Side-chain preferences of a nanobody directed at the antitoxin HicB

A tyrosine on one helix of the bacterial antitoxin HicB marked the site examined here. With a nearby valine and threonine it formed a largely nonpolar patch, bordered by an aspartate, a loop and a short strand. The structures and effects described all came from structure prediction, and binding was never measured.

Target sequence: MKDMMRYRDYFGSVHYSDEDRVFFGRVEFIRALVSYEGTDVTSLRRSFEEAVDDYLETCQAAGHVPEKPFKGSFNVRVGAALHQRVAIAASQRGMTLNKFIVEVLEREAGKDLAV

Starting nanobody: QVQLVESGGGLVQAGGSLRLSCAASGLTSRIQATAWFRRAPGKEREFVAAIRYSDDITYYADSVKGRFTISRDHAKNTVSLQMNSLRPEDTAVYYCAAARIFLEEGVGNPGLYNYWGQGTRVTVSA

Residues were numbered sequentially along each chain, not by an antibody scheme. In the starting model, the binder's CDR3 loop set I101 against target V34, Y55 and T58, formed a backbone hydrogen bond from F102 to target L33, and made salt bridges from R100 and E105 to target D54 and R31, respectively. All replacements were made in the binder, and each variant was compared with the template, the best design up to that point.

1. The predicted effect of S29D+Q32M was negative. These CDR1 residues had hydrogen-bonded to E37 and S35 on the target strand, and the variant could not be placed reliably. Aspartate may have repelled E37, and methionine lacks glutamine's hydrogen-bonding amide, but the two effects were not separated.

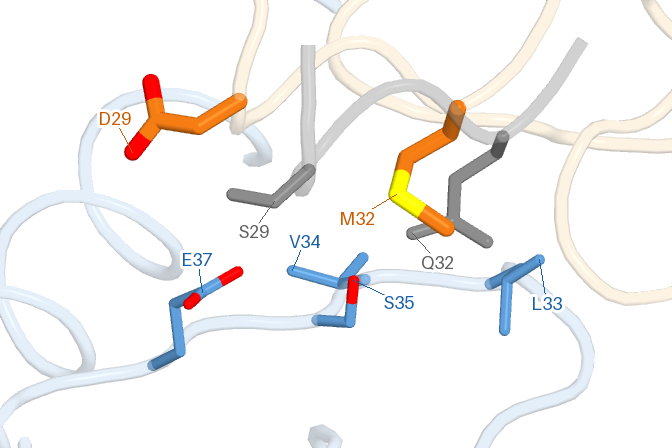
S29D+Q32M beside target L33, S35 and E37, with old side chains in gray, new ones in orange and target residues in blue. Here and below, any dashes link polar atoms that lie close in one sampled model; the description keeps to bonds found in a majority of the models.

2. I101F ranked lower than the starting design. Isoleucine had rested on target V34, Y55 and T58, whereas phenylalanine gave no dependable binding geometry, suggesting that the patch had too little room for a ring.

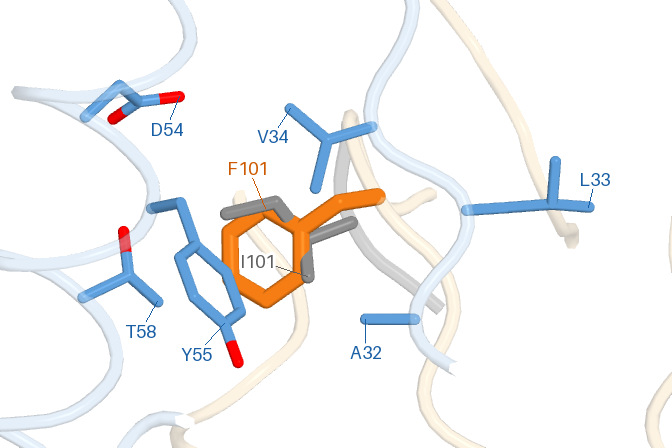
I101F with target V34, Y55 and T58.

3. G111A+L112M, late in CDR3, was predicted to be advantageous and became the template. Glycine had only grazed the target helix, while alanine packed against its A62; methionine kept leucine's contact with A62 and also reached target T58. Fuller nonpolar coverage of the helix was a plausible benefit of the pair.

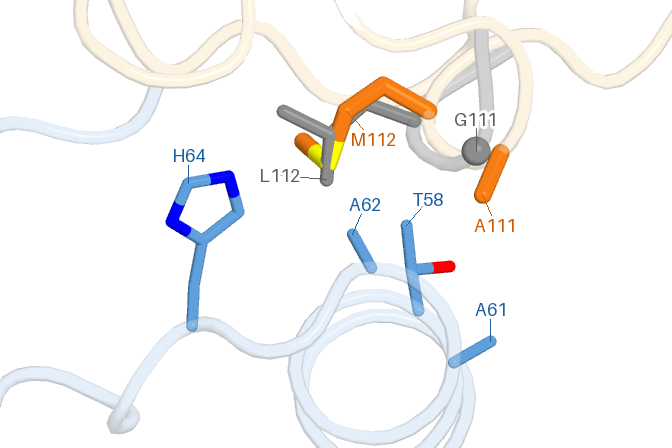
G111A+L112M near target T58, A61 and A62.

4. R100L+I101L sharply reduced predicted binding. It removed the charge that paired with target D54 and moved the branch point of the side chain lying on target V34, D54, Y55 and T58. The modelled complex was too uncertain to show which change mattered.

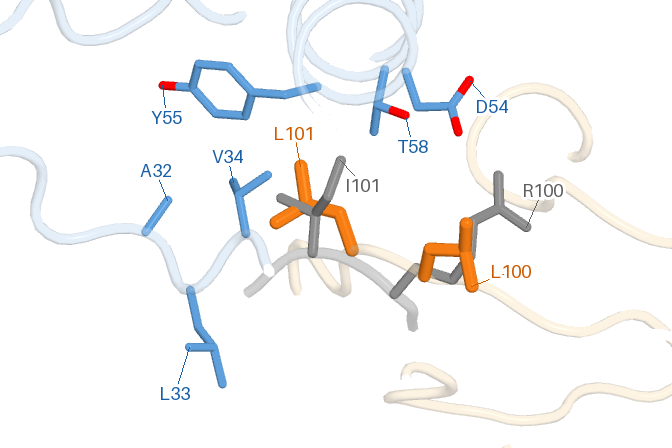
R100L+I101L with target V34, D54, Y55 and T58.

5. Q32E+R52F+I101M+G106T was predicted to be severely damaging. In the template, binder Q32 and CDR2 residue R52 both lay against target L33, I101 covered the tyrosine patch, and G106 brushed target H64. With all three CDRs altered and no credible docking, the loss could not be assigned to one replacement.

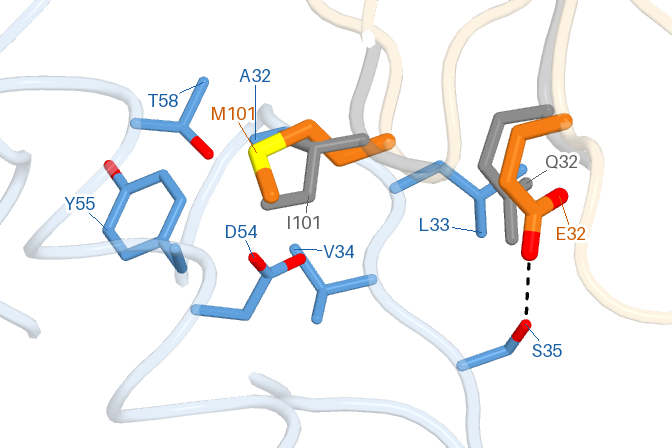
Q32E and I101M near target L33, V34, S35 and Y55.

6. R100K+L103Y left predicted binding essentially unchanged, and the template was kept. Lysine preserved the salt bridge to target D54, as expected of another long cation. At CDR3 position 103, tyrosine touched target A32 and H64 where leucine had touched R31 and A32, while binder M112 lost its packing on the helix.

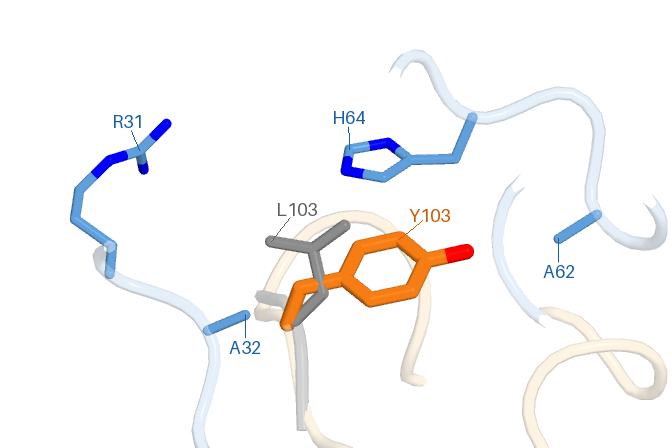
L103Y with target R31, A32 and H64.

7. I101V improved predicted binding and was carried forward. Although one carbon smaller, valine retained the contacts with target V34, D54, Y55 and T58. Binder L103 left target A32 and gained Y55, T58 and C59, while binder A111 and M112 drew away from target A62. The smaller residue may have let the neighbouring part of CDR3 settle against the helix.

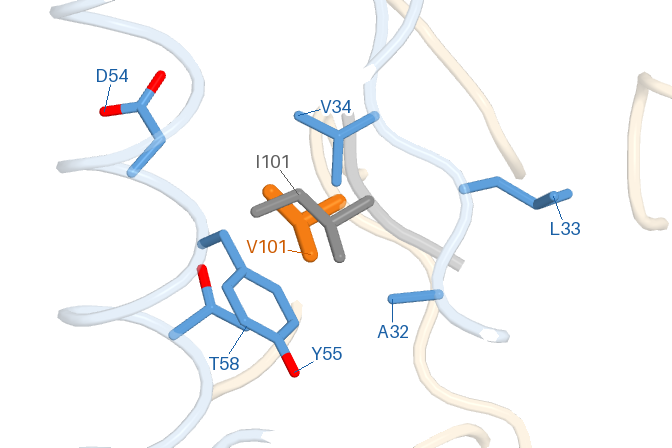
I101V with target V34, D54, Y55 and T58.

8. S29G+R100H+L103F+E105A was predicted to be tolerated, ranking about level with the template, and was not adopted. The hydrogen bond to target E37 and the salt bridges to D54 and R31 disappeared. Phenylalanine kept leucine's contacts with target T58, C59 and H64, exchanging Y55 for A62. Either those polar links contributed little or new packing offset their loss.

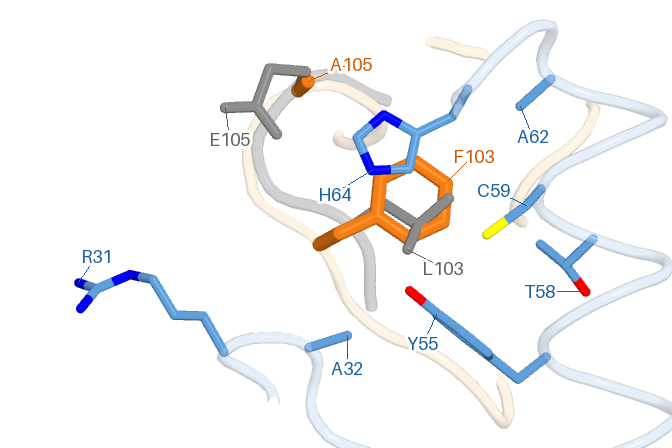
L103F and E105A near target R31, T58, C59 and H64.

9. S29H+L103Q+E105D+N109H ranked far lower, with no reliable placement on HicB. Glutamine put a polar amide where leucine had lain against target Y55, T58, C59 and H64, and aspartate shortened the reach toward target R31. Either could have been costly, as could the histidines replacing residues that had contacted target E37 and A62.

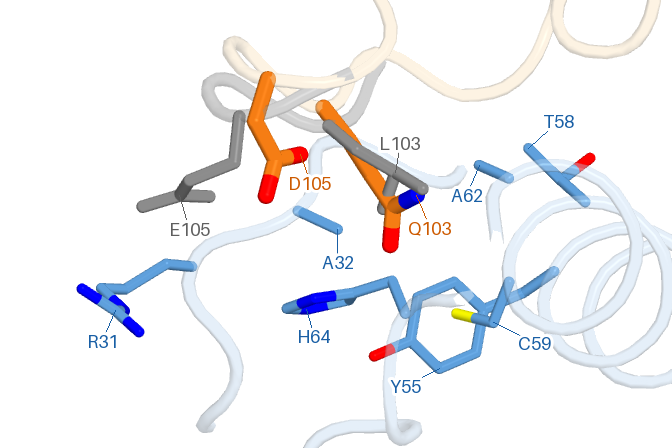
L103Q and E105D near target R31, Y55, C59 and H64.

10. For L103Y+M112F, the predicted effect was strongly negative. Aromatic rings replaced a leucine well packed on the target helix and a methionine that only skimmed target T58. The loop may have been unable to seat both in this template, although the structure was too uncertain to tell.

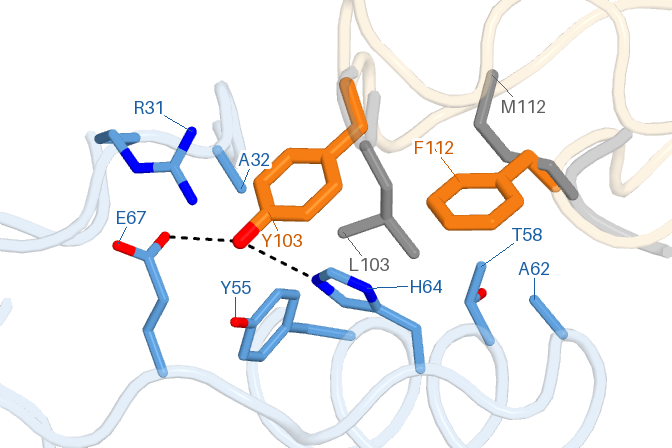
L103Y+M112F with target Y55, T58, A62 and H64.

11. L103Y alone reduced predicted binding. Tyrosine met target A32 and H64 but gave up leucine's contacts with Y55, T58 and C59, and binder V101 lost target D54 and T58. In this setting the larger side chain appeared to ease CDR3 away from the middle of the helix.

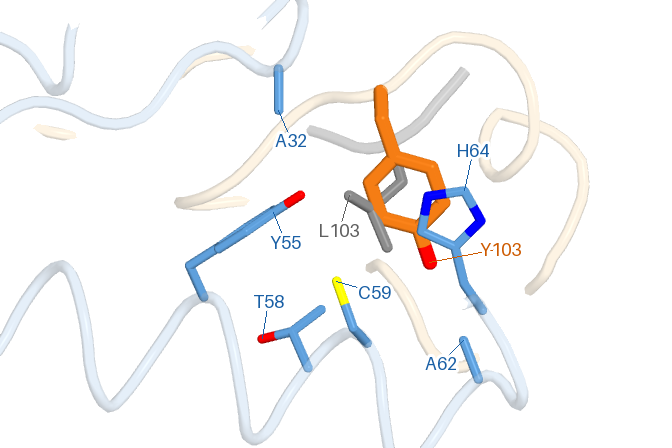
L103Y with target A32, Y55, T58, C59 and H64.

12. Y53L+R100K+V101I+G108P was predicted to be damaging. Binder positions 53 and 108 made no persistent target contact before or after, and lysine maintained the bridge to target D54. With isoleucine restored, binder L103 shifted from target Y55 and T58 back to R31 and A32, consistent with undoing the gain of variant 7.

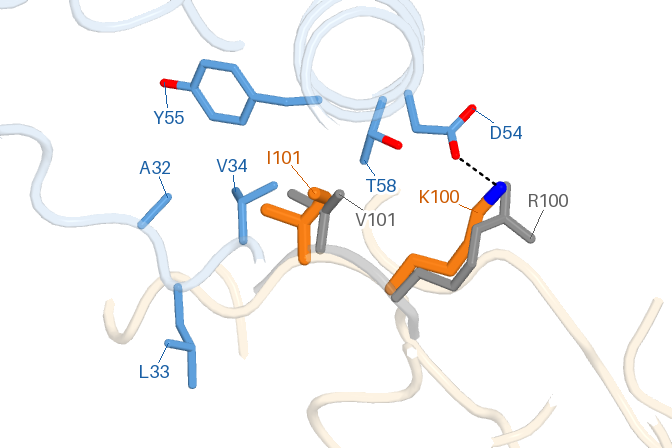
R100K and V101I near target V34, D54, Y55 and T58.

13. R100L+L103Y+G108P+M112F ranked higher and became the template. Tyrosine now packed against target R31, A32, Y55, H64 and E67, hydrogen-bonding to Y55 and E67. Phenylalanine covered target A62 and H64, leucine lay against D54 in place of the salt bridge, and binder N114 gained a hydrogen bond to target T58. Only R100L+G108P distinguished this design from variant 10, so one or both made the aromatic pair acceptable. Proline had no lasting target contact, but could have acted by constraining the loop.

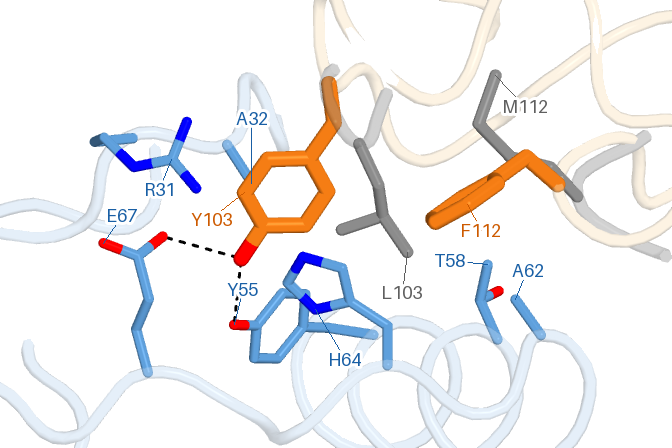
L103Y and M112F near target Y55, A62, H64 and E67.

14. Predicted binding was greatly reduced by V101Y+Y103D, and no trustworthy complex emerged. Tyrosine probably crowded valine's place on target V34, Y55 and T58, echoing variant 2. Aspartate also removed the ring at binder position 103 and would have brought a negative charge toward target E67.

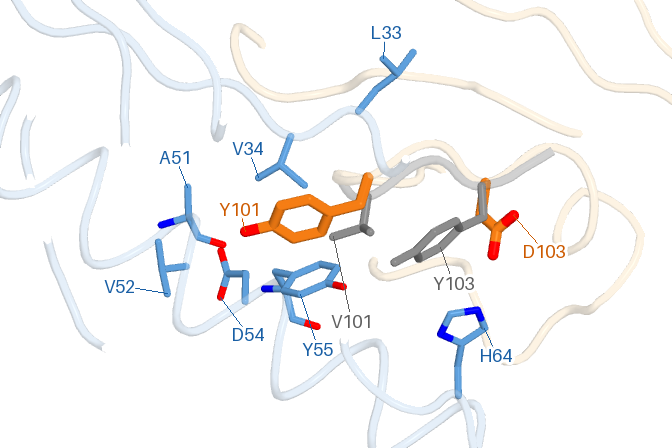
V101Y+Y103D laid onto the template's pose, with target V34, D54, Y55 and H64.

15. Q32I+V101H+Y103F+F112L also had a large negative predicted effect, leaving the binding mode unresolved. It removed the groups that hydrogen-bonded to target S35, Y55 and E67, put a polar ring in valine's place, and took the aromatic face away from target A62 and H64. Their individual costs remained unknown.

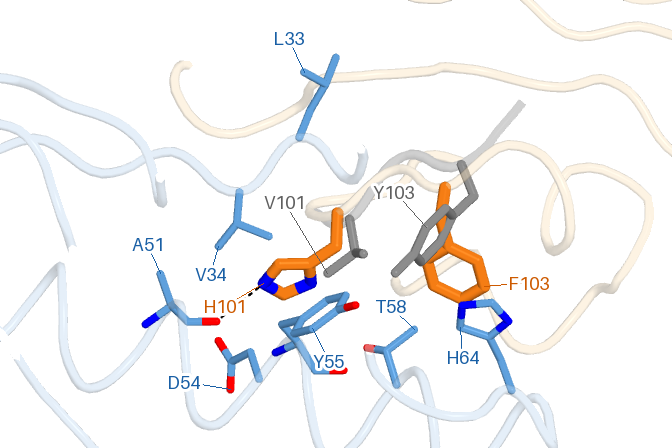
V101H and Y103F near target V34, Y55, T58 and H64.

16. S29R+R52I+Y103F+N114S ranked much lower, despite new salt bridges from binder R29 to target D20 and E37. Phenylalanine still touched target Y55 and H64 but, lacking a hydroxyl, made neither of tyrosine's hydrogen bonds. Binder position 52 lost its contact with target L33, and position 114 its hydrogen bond to target T58, so the hydroxyl was only one possible cause.

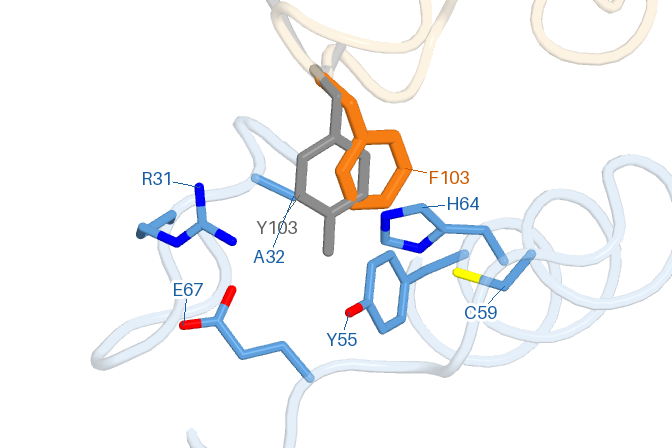
Y103F with target Y55, C59, H64 and E67.

17. V101I+Y103M reduced predicted binding. Isoleucine touched the same target residues as valine, while methionine kept target A32, Y55 and H64 but lost R31, E67 and the hydrogen bonds. Nonpolar bulk seemed an incomplete substitute for tyrosine, although isoleucine may have shared the blame.

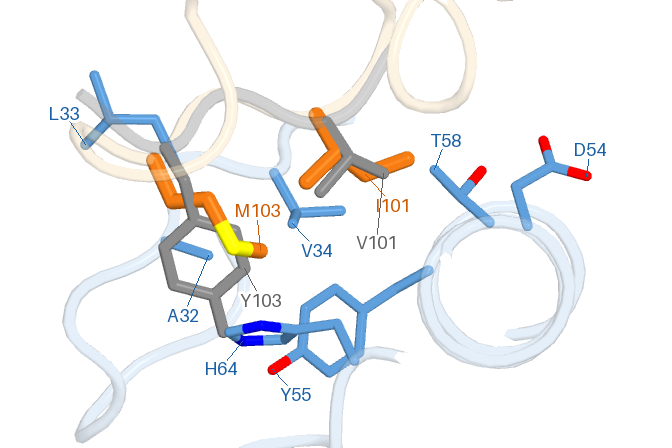
V101I+Y103M with target A32, V34, Y55 and H64.

Variant 13 was the best design overall and ranked far higher than the starting nanobody, from which it differed by R100L+I101V+L103Y+G108P+G111A+L112F.

Final sequence: QVQLVESGGGLVQAGGSLRLSCAASGLTSRIQATAWFRRAPGKEREFVAAIRYSDDITYYADSVKGRFTISRDHAKNTVSLQMNSLRPEDTAVYYCAAALVFYEEGVPNPAFYNYWGQGTRVTVSA

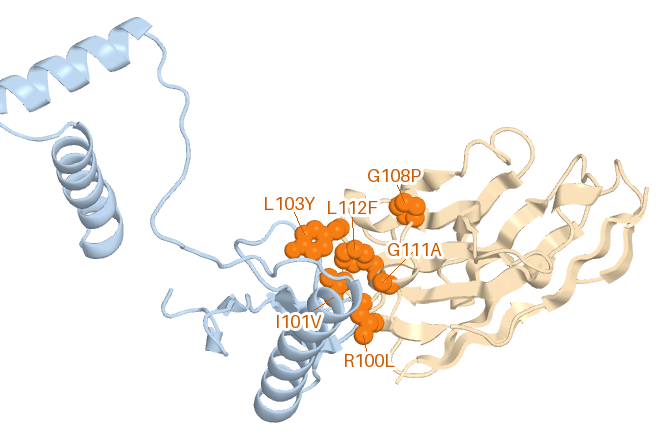
The whole final complex, with HicB in pale blue, the binder in pale orange and side chains that differ from the start as orange spheres.

The predictions favored an interface carried by CDR3 around target Y55. Binder position 101 called for a small, β-branched hydrophobic residue, valine ahead of isoleucine, next to the backbone hydrogen bond from F102 to target L33. Position 103 was best served by a tyrosine bonding to target Y55 and E67, but only in the company of L100, P108 and F112; as a single replacement it ranked below leucine. Nonpolar residues at binder positions 111 and 112 suited the surface around target A62, and a positive charge at 100 was dispensable.

At the rim, the favored model had binder S29, Q32 and N114 hydrogen-bonded to target E37, S35 and T58, respectively. Binder R52 lay on target L33, and binder R30 and E105 formed salt bridges with target D54 and R31. The predictions argued against rings at position 101 and, on the weaker evidence of combined replacements, against leucine or methionine there, glutamine or aspartate at 103, and replacing Q32.